# Mutating an antibody Fv against a Rhizobium GreA/GreB C-terminal domain-containing protein

A site built largely from β-strands poses a mixed chemical problem. Exposed backbone groups need precisely placed hydrogen-bond partners, nonpolar side chains favor burial, and the charged residues among them are costly to strip of water. Here that surface belongs to a Rhizobium transcription elongation factor GreA/GreB C-terminal domain-containing protein, and the binder is an antibody Fv. All structures and binding effects described here are computed, with none measured.

Target sequence, possibly one domain of the protein: MFKAEEAIAELDKALALSGELISLYRYEGNVSPRIKAHEVTVNAFVRPVKNDELVGDIKLTDLVVIISPSGLGGLAPLKKSDKVLVDGRELNIEIPKPIRMRNVLVRYTLLARG

Starting Fv: VH: QVQLQQSGPRLVRPSQTLSLTCAISGDSVSRSTLTWSWIRQSPSRGLEWLGRTYGDSDIPNDYAVSVKSRITVNPDTSRNQFTLQLNSVTPEDTALYYCARAISRRRRGLRGGFDYWGQGTLVTVSS VL: QSALTQPASVSGSPGQSITISCTGTSSDIGAFKAVNWYQQHPDKAPKVLLYEVSKRASGVSSRFSGSKSGNTASLTISGLQAEDQADYHCSSLTTNSKWVFGGGTKLTVL

Predicted complex (target, then binder):
């Protein structure tokens, strides 16, 4: 199970079985009201930050959000300040860490903060 | 007990704006784990979700593609209500209009169904 | 035109089991465990029966059960009773975070 396509498929399966629903989107424009762009709903794993992950300005109240590249559409690549809606709360993506195999994106590990 | 009480005119002329109000008792329009929606029902289309507000949060409303250019949903925290405005109506907008709350459960903001509904308002659009 | 397809009507006799189907796409029914079912008696607002495919709302009889396979969700009512005569609606969350409904099914208890 070392090909990128197989890694994505296994992650998608795990997220569909055990993940939770989140929404991802980006605000565009400099006007009010703000416009959501590229809004998608995806399955995700969501957990709090662990103690051994507290480096730099990462906070214990931050959330780690794990998603697949599948279903991101025009929202990929994810950027700092993109939004995650988790359990009715809008959080900011502070770190959109891409994980690649042989230069193919297979997962994001996101740090989200309210 | 949560109750949603609707009000608004029952007859609207074509090209005018349909305006309805949903007053909330037993809950708050600004409660951050809930969303508040307008849904309509007609014989030809059945139930049709029109849009939602996230209350007094900074999160913009979401609207159905079919009405996005004509609809506005406005929460009002001071009166604990939310309104529907649908501009430029035609006879095809004739329907029974409901307001509804999304079901609130742990990690359920996007999964929940509509657990409380208003009584419904039949709006007829005709000359 | 509803986004989800339900049969227009179904019928059954008291004590029987019936199943109502709700068919969508990989972008709604097939995408998530976010399928809901509503019962609607004449002149009443819809009342939620099931959410998240198979979970019963508070106070809903265990005679009501739900499942899905691929792009099709199903509501099963066992031990059919006269008061089950109503319209039944399905809904699903879509991949762009909007809700869609089926056209509704009229259940007649004979």
């Amino acid at each position: 199970m070392f090909k990128a396509e197989e890694a994505i498929a296994e992650l998608d399966k795990a997220l569909a079985l055990s993940g939770e629903l989140i929404s991802l989107y980006r605000y565009e424009g400099n006007v009010s009201p703000r416009i959501k762009a590229h809004e998608v709903t995806v399955n995700a794993f969501v957990r709090p930050v662990k103690n051994d992950e507290l480096v730099g300005d990462i906070k214990l109240t931050d959330l780690v959000v794990i998603i697949s590249p599948s279903g991101l559409g025009g929202l990929a690549p994810l950027k700092k300040s993109d939004k995650v809606l988790v359990d009715g709360r809008e959080l900011n993506i502070e770190i959109p860490k891409p994980i690649r195999m042989r230069n193919v994106l297979v997962r994001y590990t996101l740090l989200a903060r309210g | 007990q949560v109750q949603l009480q609707q009000s608004g005119p029952r007859l609207v002329r074509p090209s005018q704006t349909l305006s309805l109000t949903c007053a909330i008792s037993g809950d708050s329009v600004s409660r951050s784990t809930l969303t508040w929606s307008w849904i309509r029902q007609s014989p030809s289309r059945g139930l049709e979700w029109l849009g939602r507000t996230y209350g007094d949060s900074d999160i913009p409303n979401d609207y159905a593609v079919s009405v996005k250019s004509r609809i506005t949903v406005n929460p009002d925290t001071s009166r604990n209500q939310f309104t529907l405005q649908l501009n430029s109506v035609t006879p095809e907008d004739t329907a029974l209009y409901y307001c509804a709350r999304a079901i609130s459960r742990r990690r359920r903001g996007l999964r929940g169904g509509f657990d409380y509904w208003g009584q419904g308002t039949l709006v007829t659009v005709s000359s | 035109q509803s986004a989800l397809t339900q049969p227009a009507s179904v019928s059954g006799s008291p004590g029987q089991s019936i199943t109502i189907s709700c068919t969508g796409t990989s972008s709604d029914i097939g995408a998530f465990k976010a399928v809901n079912w509503y019962q609607q008696h004449p002149d009443k607002a819809p009342k939620v029966l099931l959410y998240e495919v198979s979970k019963r709302a508070s106070g809903v009889s265990s005679r009501f059960s739900g499942s899905k396979s691929g792009n099709t969700a199903s509501l099963t009512i066992s031990g059919l009773q006269a008061e089950d005569q109503a319209d039944y609606h399905c809904s699903s969350l879509t991949t762009n975070s909007k809700w869609v409904f089926g056209g509704g099914t009229k259940l007649t208890v004979l």

Numbering runs sequentially along each chain. Binder residues are marked VH or VL.

At the start, VH Y54, I59 and P60 in CDR-H2 lie against target L85, E90 and the Y27/K36 pair, respectively. VH D62 forms a salt bridge with target K36 but sits near the like-charged E39. CDR-H3 touches target L21 and S23, while VL F32, T95 and S97 gather around target T41.

## VH P60Y and VL F32I

Predicted binding deteriorates after VH P60Y and VL F32I. Originally, VH P60 rests on target Y27 and K36, and VL F32 in CDR-L1 covers target L21, T41, V42 and N43. The mutant has no reliable modelled position, and neither mutation can be singled out. The starting Fv remains the running best.

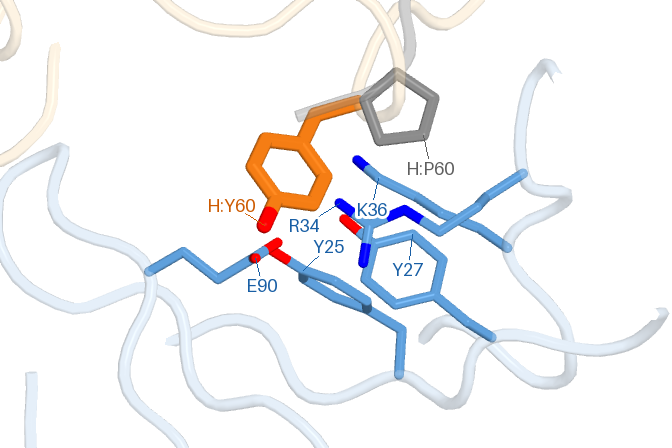
VH P60Y is overlaid on the earlier pose, with the old side chain gray, the new one orange, and target Y25, Y27, R34, K36 and E90 blue. These views use one predicted model apiece and draw its polar contacts as dashes; the text follows the consensus of the predictions, so the two can differ.

## VH V29I and VH G112T

VH V29I with G112T on the target: a large predicted improvement. Neither position, in CDR-H1 and CDR-H3 respectively, holds a lasting target contact before or after. Elsewhere, the VL A31 backbone gains a hydrogen bond to target N43, VL S97 gains one to the target T41 backbone, and VH R111 leaves target L21. Replacing a flexible glycine may reshape CDR-H3, but the credit belongs to the pair, which carries forward.

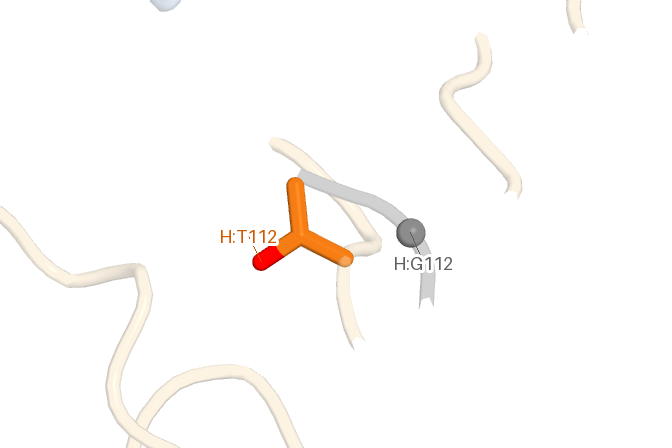
VH G112T is shown, with no target residue close enough to draw.

## VH S57K and VH R107K

Against the running best, the VH S57K/R107K mutant loses heavily on predicted affinity. Neither VH S57 in CDR-H2 nor VH R107 in CDR-H3 consistently touches the target beforehand, and the mutant's placement is uncertain, so contacts do not explain the loss.

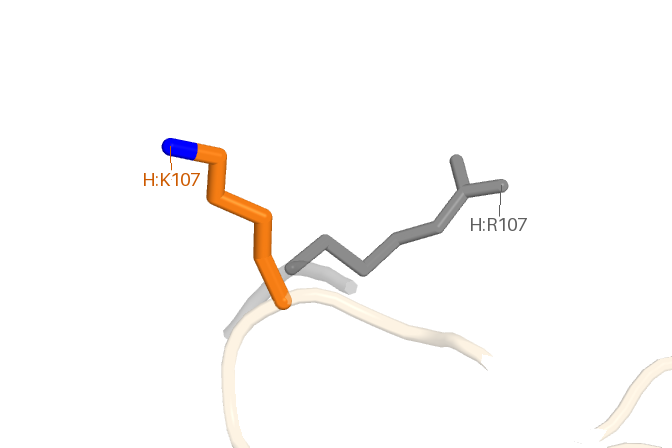
VH R107K is shown, with no target residue in drawing range.

## VH R108L and VL S97Y

Modelled binding deteriorates sharply after VH R108L and VL S97Y. VH R108 in CDR-H3 has no stable target partner at this stage. VL S97 in CDR-L3 lies against target E39 and hydrogen-bonds to T41, including its backbone. Tyrosine carries its hydroxyl much farther out and may not fit, though this paired mutant gives no dependable pose to check.

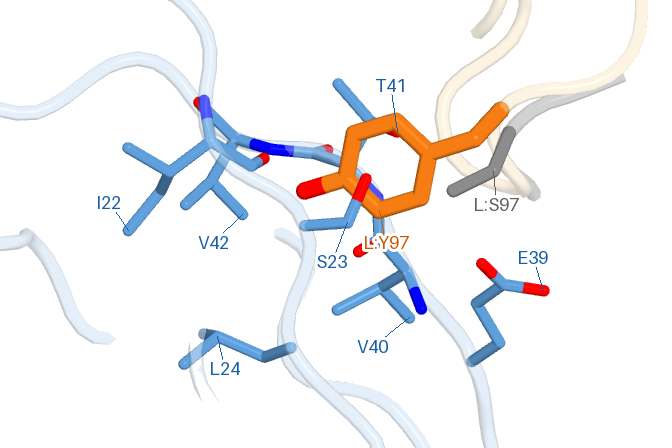
VL S97Y is overlaid on the earlier pose near target S23, E39, V40 and T41.

## VH S57K

VH S57K alone on the target: a large predicted impairment. The serine makes no persistent target contact, and the lysine mutant cannot be placed reliably. The added length or charge may disturb CDR-H2. This mutation could account for the earlier VH S57K/R107K loss by itself.

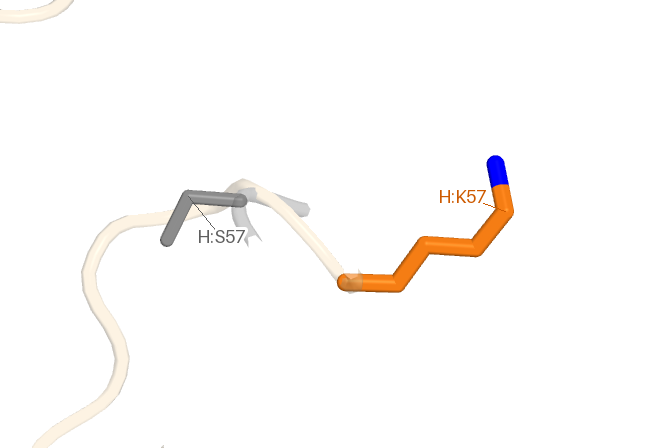
VH S57K is shown, with no target residue near enough to include.

## VH G113L

Against the running best, the VH G113L mutant wins on predicted affinity. Neither glycine nor leucine steadily touches the target here, but their CDR-H3 neighbors gain contacts. VH R108 forms a salt bridge and a backbone-to-backbone hydrogen bond with target D87, and VH L110 pairs its backbone with that of target L21. In exchange, VL A31 and F32 release target N43, and VL S97 loses its bond to the target T41 backbone.

Leucine allows fewer backbone conformations than glycine and plausibly favors a loop shape that fits the target. This mutant becomes the running best.

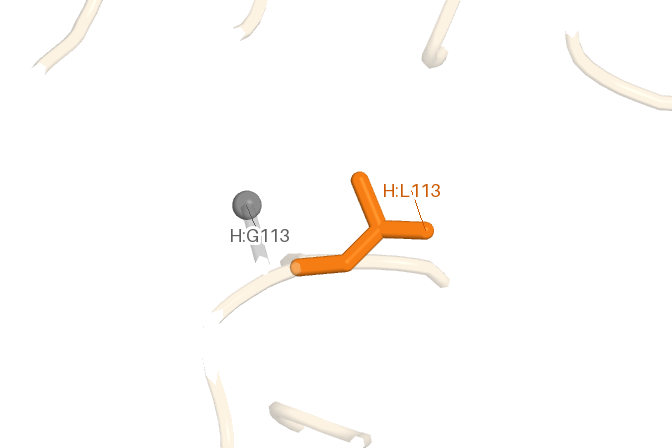
VH G113L is shown, with no target residue close enough to draw.

## VH R107K and VL W99V

Computed binding deteriorates greatly after VH R107K and VL W99V. Beforehand, VH R107 only grazes target D87, and VL W99 in CDR-L3 makes no regular target contact. No convincing complex emerges. Losing the large tryptophan may remove support within the Fv, but the two effects cannot be separated.

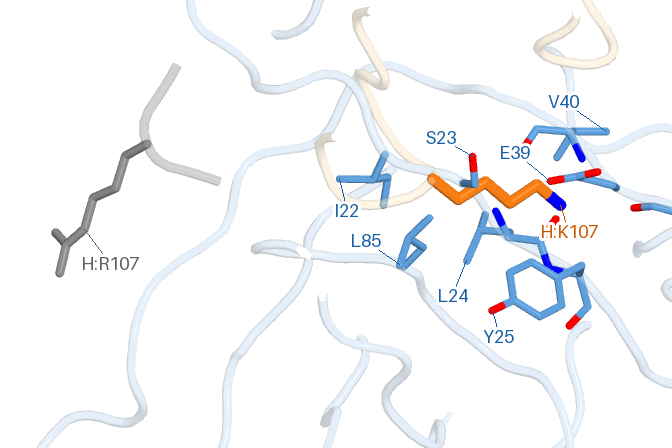
VH R107K is overlaid on the earlier pose near target S23, Y25, E39 and L85.

## VH D58N and VH L110P

VH D58N with L110P on the target: a predicted impairment. VH D58 makes a backbone hydrogen bond to target R34, whereas asparagine only brushes target Y27. VH L110 contacts target L21, I22 and L85, while proline keeps only L21 and loses the backbone bond to it, consistent with its lack of an amide hydrogen.

VH R108 also loses target V46 and its backbone bond with D87, and VH Y54 trades target L85 for a hydrogen bond to K36. Either mutation may contribute.

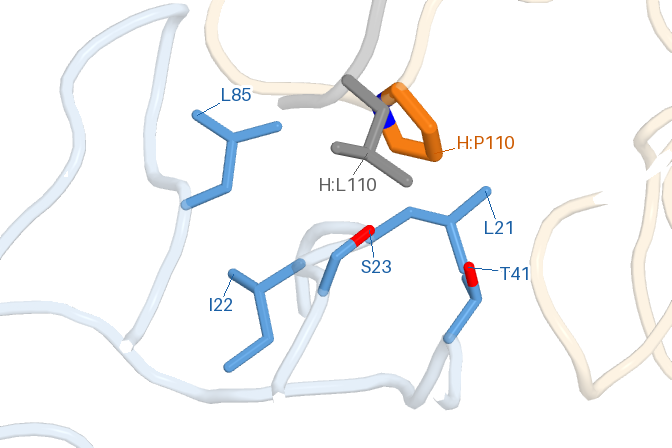
VH L110P is shown with target L21, I22, S23, T41 and L85.

## VH L34A and VL F32I

Against the running best, the VH L34A/VL F32I mutant wins on modelled affinity. VH position 34 in CDR-H1 has no lasting target contact in either form. VL F32 covers target L21, T41 and V42, whereas isoleucine touches only T41, and neighboring VL K33 gains a hydrogen bond to the target G19 backbone.

Smaller side chains may let the loops settle differently. VL F32I also appears in the losing pair with VH P60Y, which casts suspicion on that tyrosine, although the backgrounds differ. VH L34A and VL F32I both carry forward.

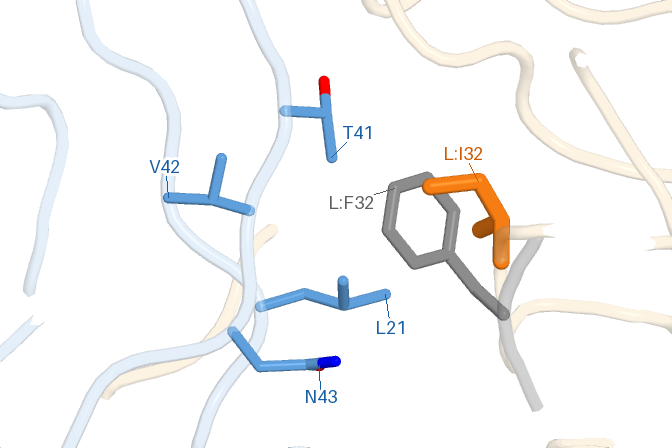
VL F32I is shown with target L21, T41, V42 and N43.

## VH I59F and VL T95Y

Predicted binding deteriorates steeply after VH I59F and VL T95Y. VH F59 keeps the isoleucine's contact with target E90 and adds Y25 and L85. VL Y95 in CDR-L3 retains backbone pairing with target T41, adds another hydrogen bond to it and reaches V40. VH R108 gains a backbone hydrogen bond to target E20, while VH P60 leaves target K36. These changes are mostly gains and do not explain the loss.

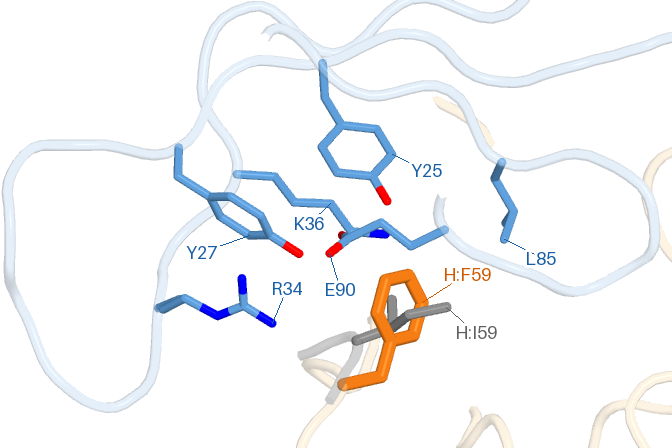
VH I59F is shown with target Y25, Y27, K36, L85 and E90.

## VH Y54W and VL T95Y

VH Y54W with VL T95Y on the target: a large computed impairment. VH W54 still rests on target L85 but lacks the tyrosine's hydrogen bond to K36. VL Y95 makes the same contacts as in the previous mutant and also touches target G71, hydrogen-bonding to its backbone. VH R108 again gains a bond to target E20.

VL T95Y is common to both losses, so its bulk may carry a cost, but it is not tested alone.

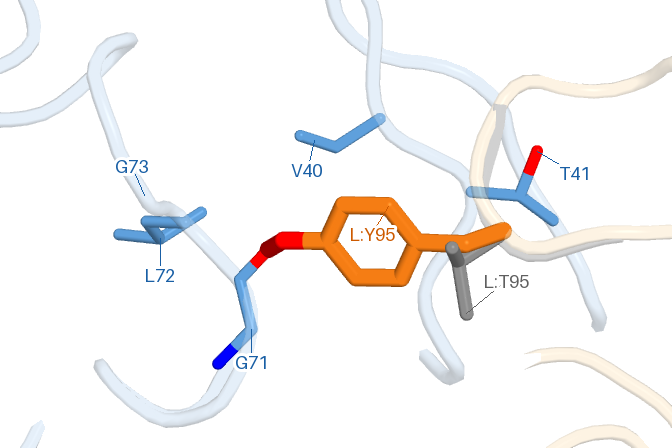
VL T95Y is shown with target V40, T41, G71, L72 and G73.

## VH L110S and VL S97N

Against the running best, the VH L110S/VL S97N mutant loses badly on expected affinity. VH L110 spans target L21, I22, S23 and L85, a mostly nonpolar patch that serine is poorly suited to cover. Asparagine could also upset the hydrogen bonds from VL S97 to target T41. With no trustworthy mutant pose, both remain inferences.

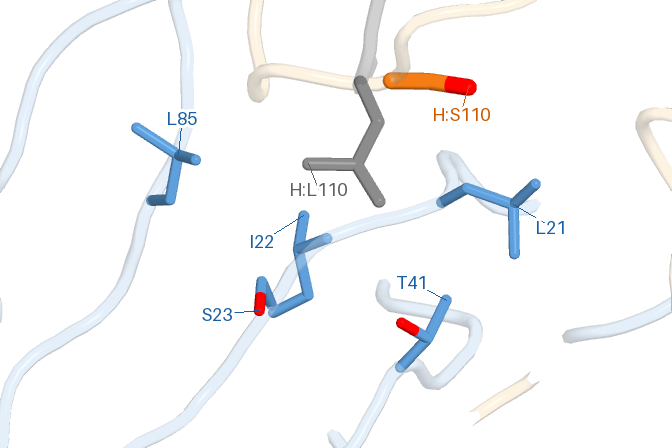
VH L110S is overlaid on the earlier pose near target L21, I22, S23 and L85.

## VH D58N and VL S97R

Modelled binding deteriorates severely after VH D58N and VL S97R. The original residues hydrogen-bond to target R34 and T41, respectively, and the mutant's contacts are unresolved. Arginine may be too long for the serine's place, though VH D58N also belongs to an earlier losing pair.

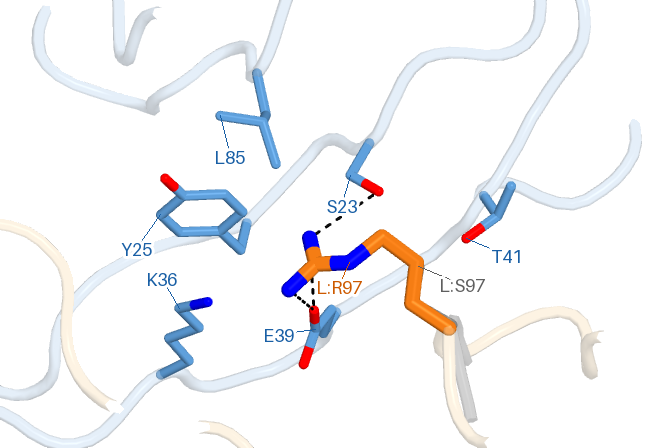
VL S97R is shown with target S23, Y25, K36, E39 and T41.

## VH I59G

VH I59G on the target: a large predicted impairment. Isoleucine lies against target E90, and the glycine mutant finds no well-defined pose. Glycine removes that packing surface and may also loosen CDR-H2.

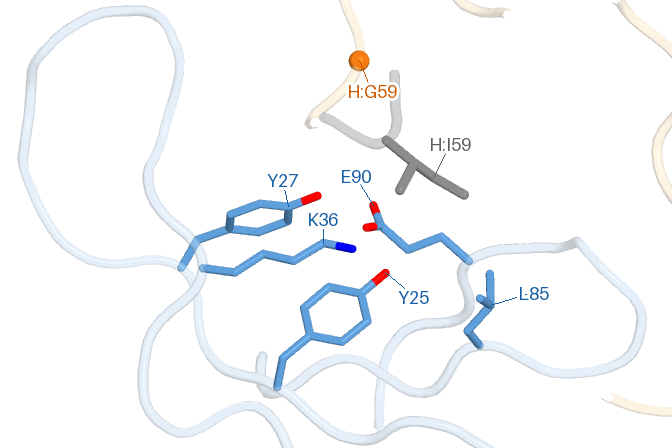
VH I59G is shown with target Y25, Y27, K36, L85 and E90.

## VL I32V and VL S97K

Against the running best, the VL I32V/S97K mutant loses by a wide margin on computed affinity. Both original residues engage target T41. Valine shortens a packing side chain, and lysine replaces a compact hydroxyl with a long, charged arm. Either could weaken that contact, but the new arrangement is uncertain.

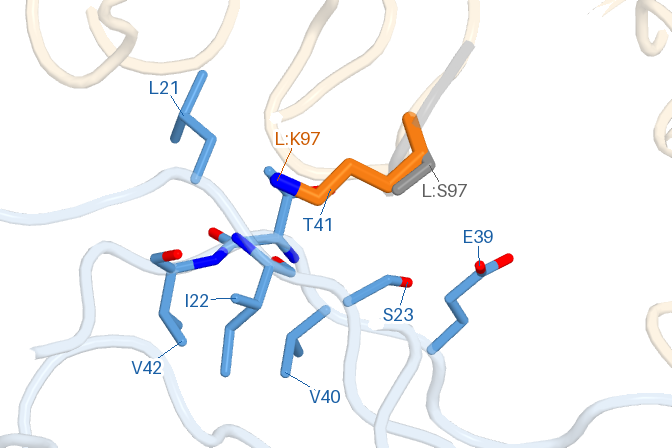
VL S97K is overlaid on the earlier pose near target S23, E39, V40 and T41.

## VH I59R and VH R108L

Predicted binding deteriorates greatly after VH I59R and R108L. VH I59 contacts target E90, while VH R108 lies across target E20, V46 and D87. Leucine cannot keep the salt bridge to target D87, and any attraction between the new arginine and target E90 apparently fails to compensate. The mutant cannot be positioned with confidence, and either mutation may be responsible.

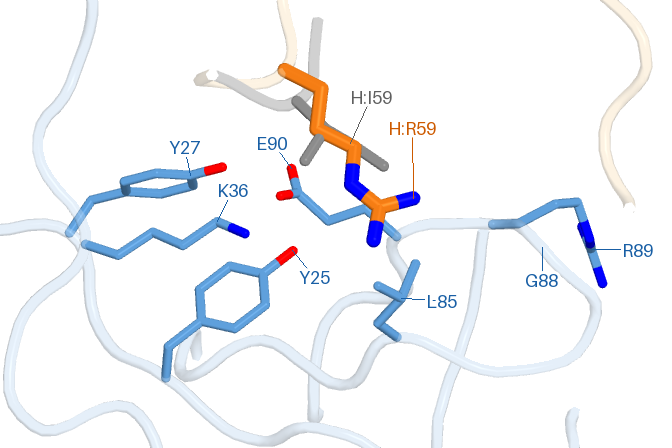
VH I59R is overlaid on the earlier pose near target Y25, Y27, L85 and E90.

## VH V29I, L34A, G112T and G113L with VL F32I

The overall best design carries these mutations. Its modelled interface is confident, and it is predicted to bind far better than the start.

Final Fv: VH: QVQLQQSGPRLVRPSQTLSLTCAISGDSISRSTATWSWIRQSPSRGLEWLGRTYGDSDIPNDYAVSVKSRITVNPDTSRNQFTLQLNSVTPEDTALYYCARAISRRRRGLRTLFDYWGQGTLVTVSS VL: QSALTQPASVSGSPGQSITISCTGTSSDIGAIKAVNWYQQHPDKAPKVLLYEVSKRASGVSSRFSGSKSGNTASLTISGLQAEDQADYHCSSLTTNSKWVFGGGTKLTVL

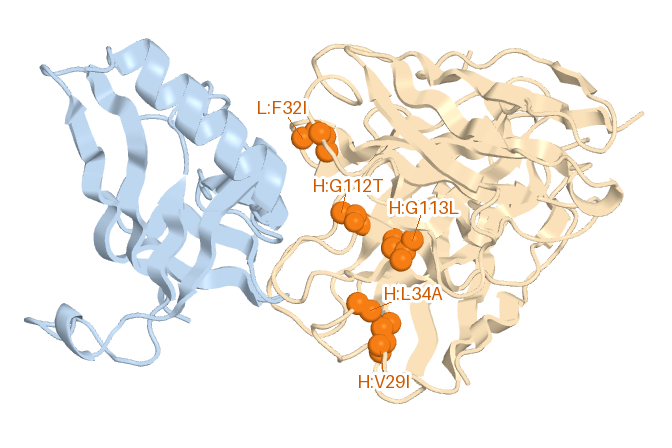
The final complex shows the target in pale blue and the binder in pale orange, with side chains that differ from the start as orange spheres.

## What the predictions favor

The predictions favor a CDR-H3 that combines backbone pairing with matched side chains: nonpolar VH L110 on target L21, I22 and L85, and positive VH R106 and R108 at target E20 and D87. Every gain involves a position without steady target contact, which suggests that loop shape matters. Only VH G113L isolates such a gain.

Around CDR-H2, they favor an aromatic hydroxyl at VH Y54 for target L85 and K36, an aliphatic VH I59 against E90, and compact VH P60 on Y27 and K36. The VH D58 backbone bond to target R34 and the VH D62 salt bridge to target K36 are retained. Around target T41, they favor modestly sized nonpolar VL I32 and small polar VL T95 and S97, with VL K33 reaching the target G19 backbone.

The clearest mutations to avoid are VH S57K and I59G, each strongly disfavored alone. Larger residues at VL 95 or 97 and replacements of VH R107, R108 or L110 also lose, though only tested in pairs. Extra contacts from bigger aromatic rings do not by themselves improve predicted binding.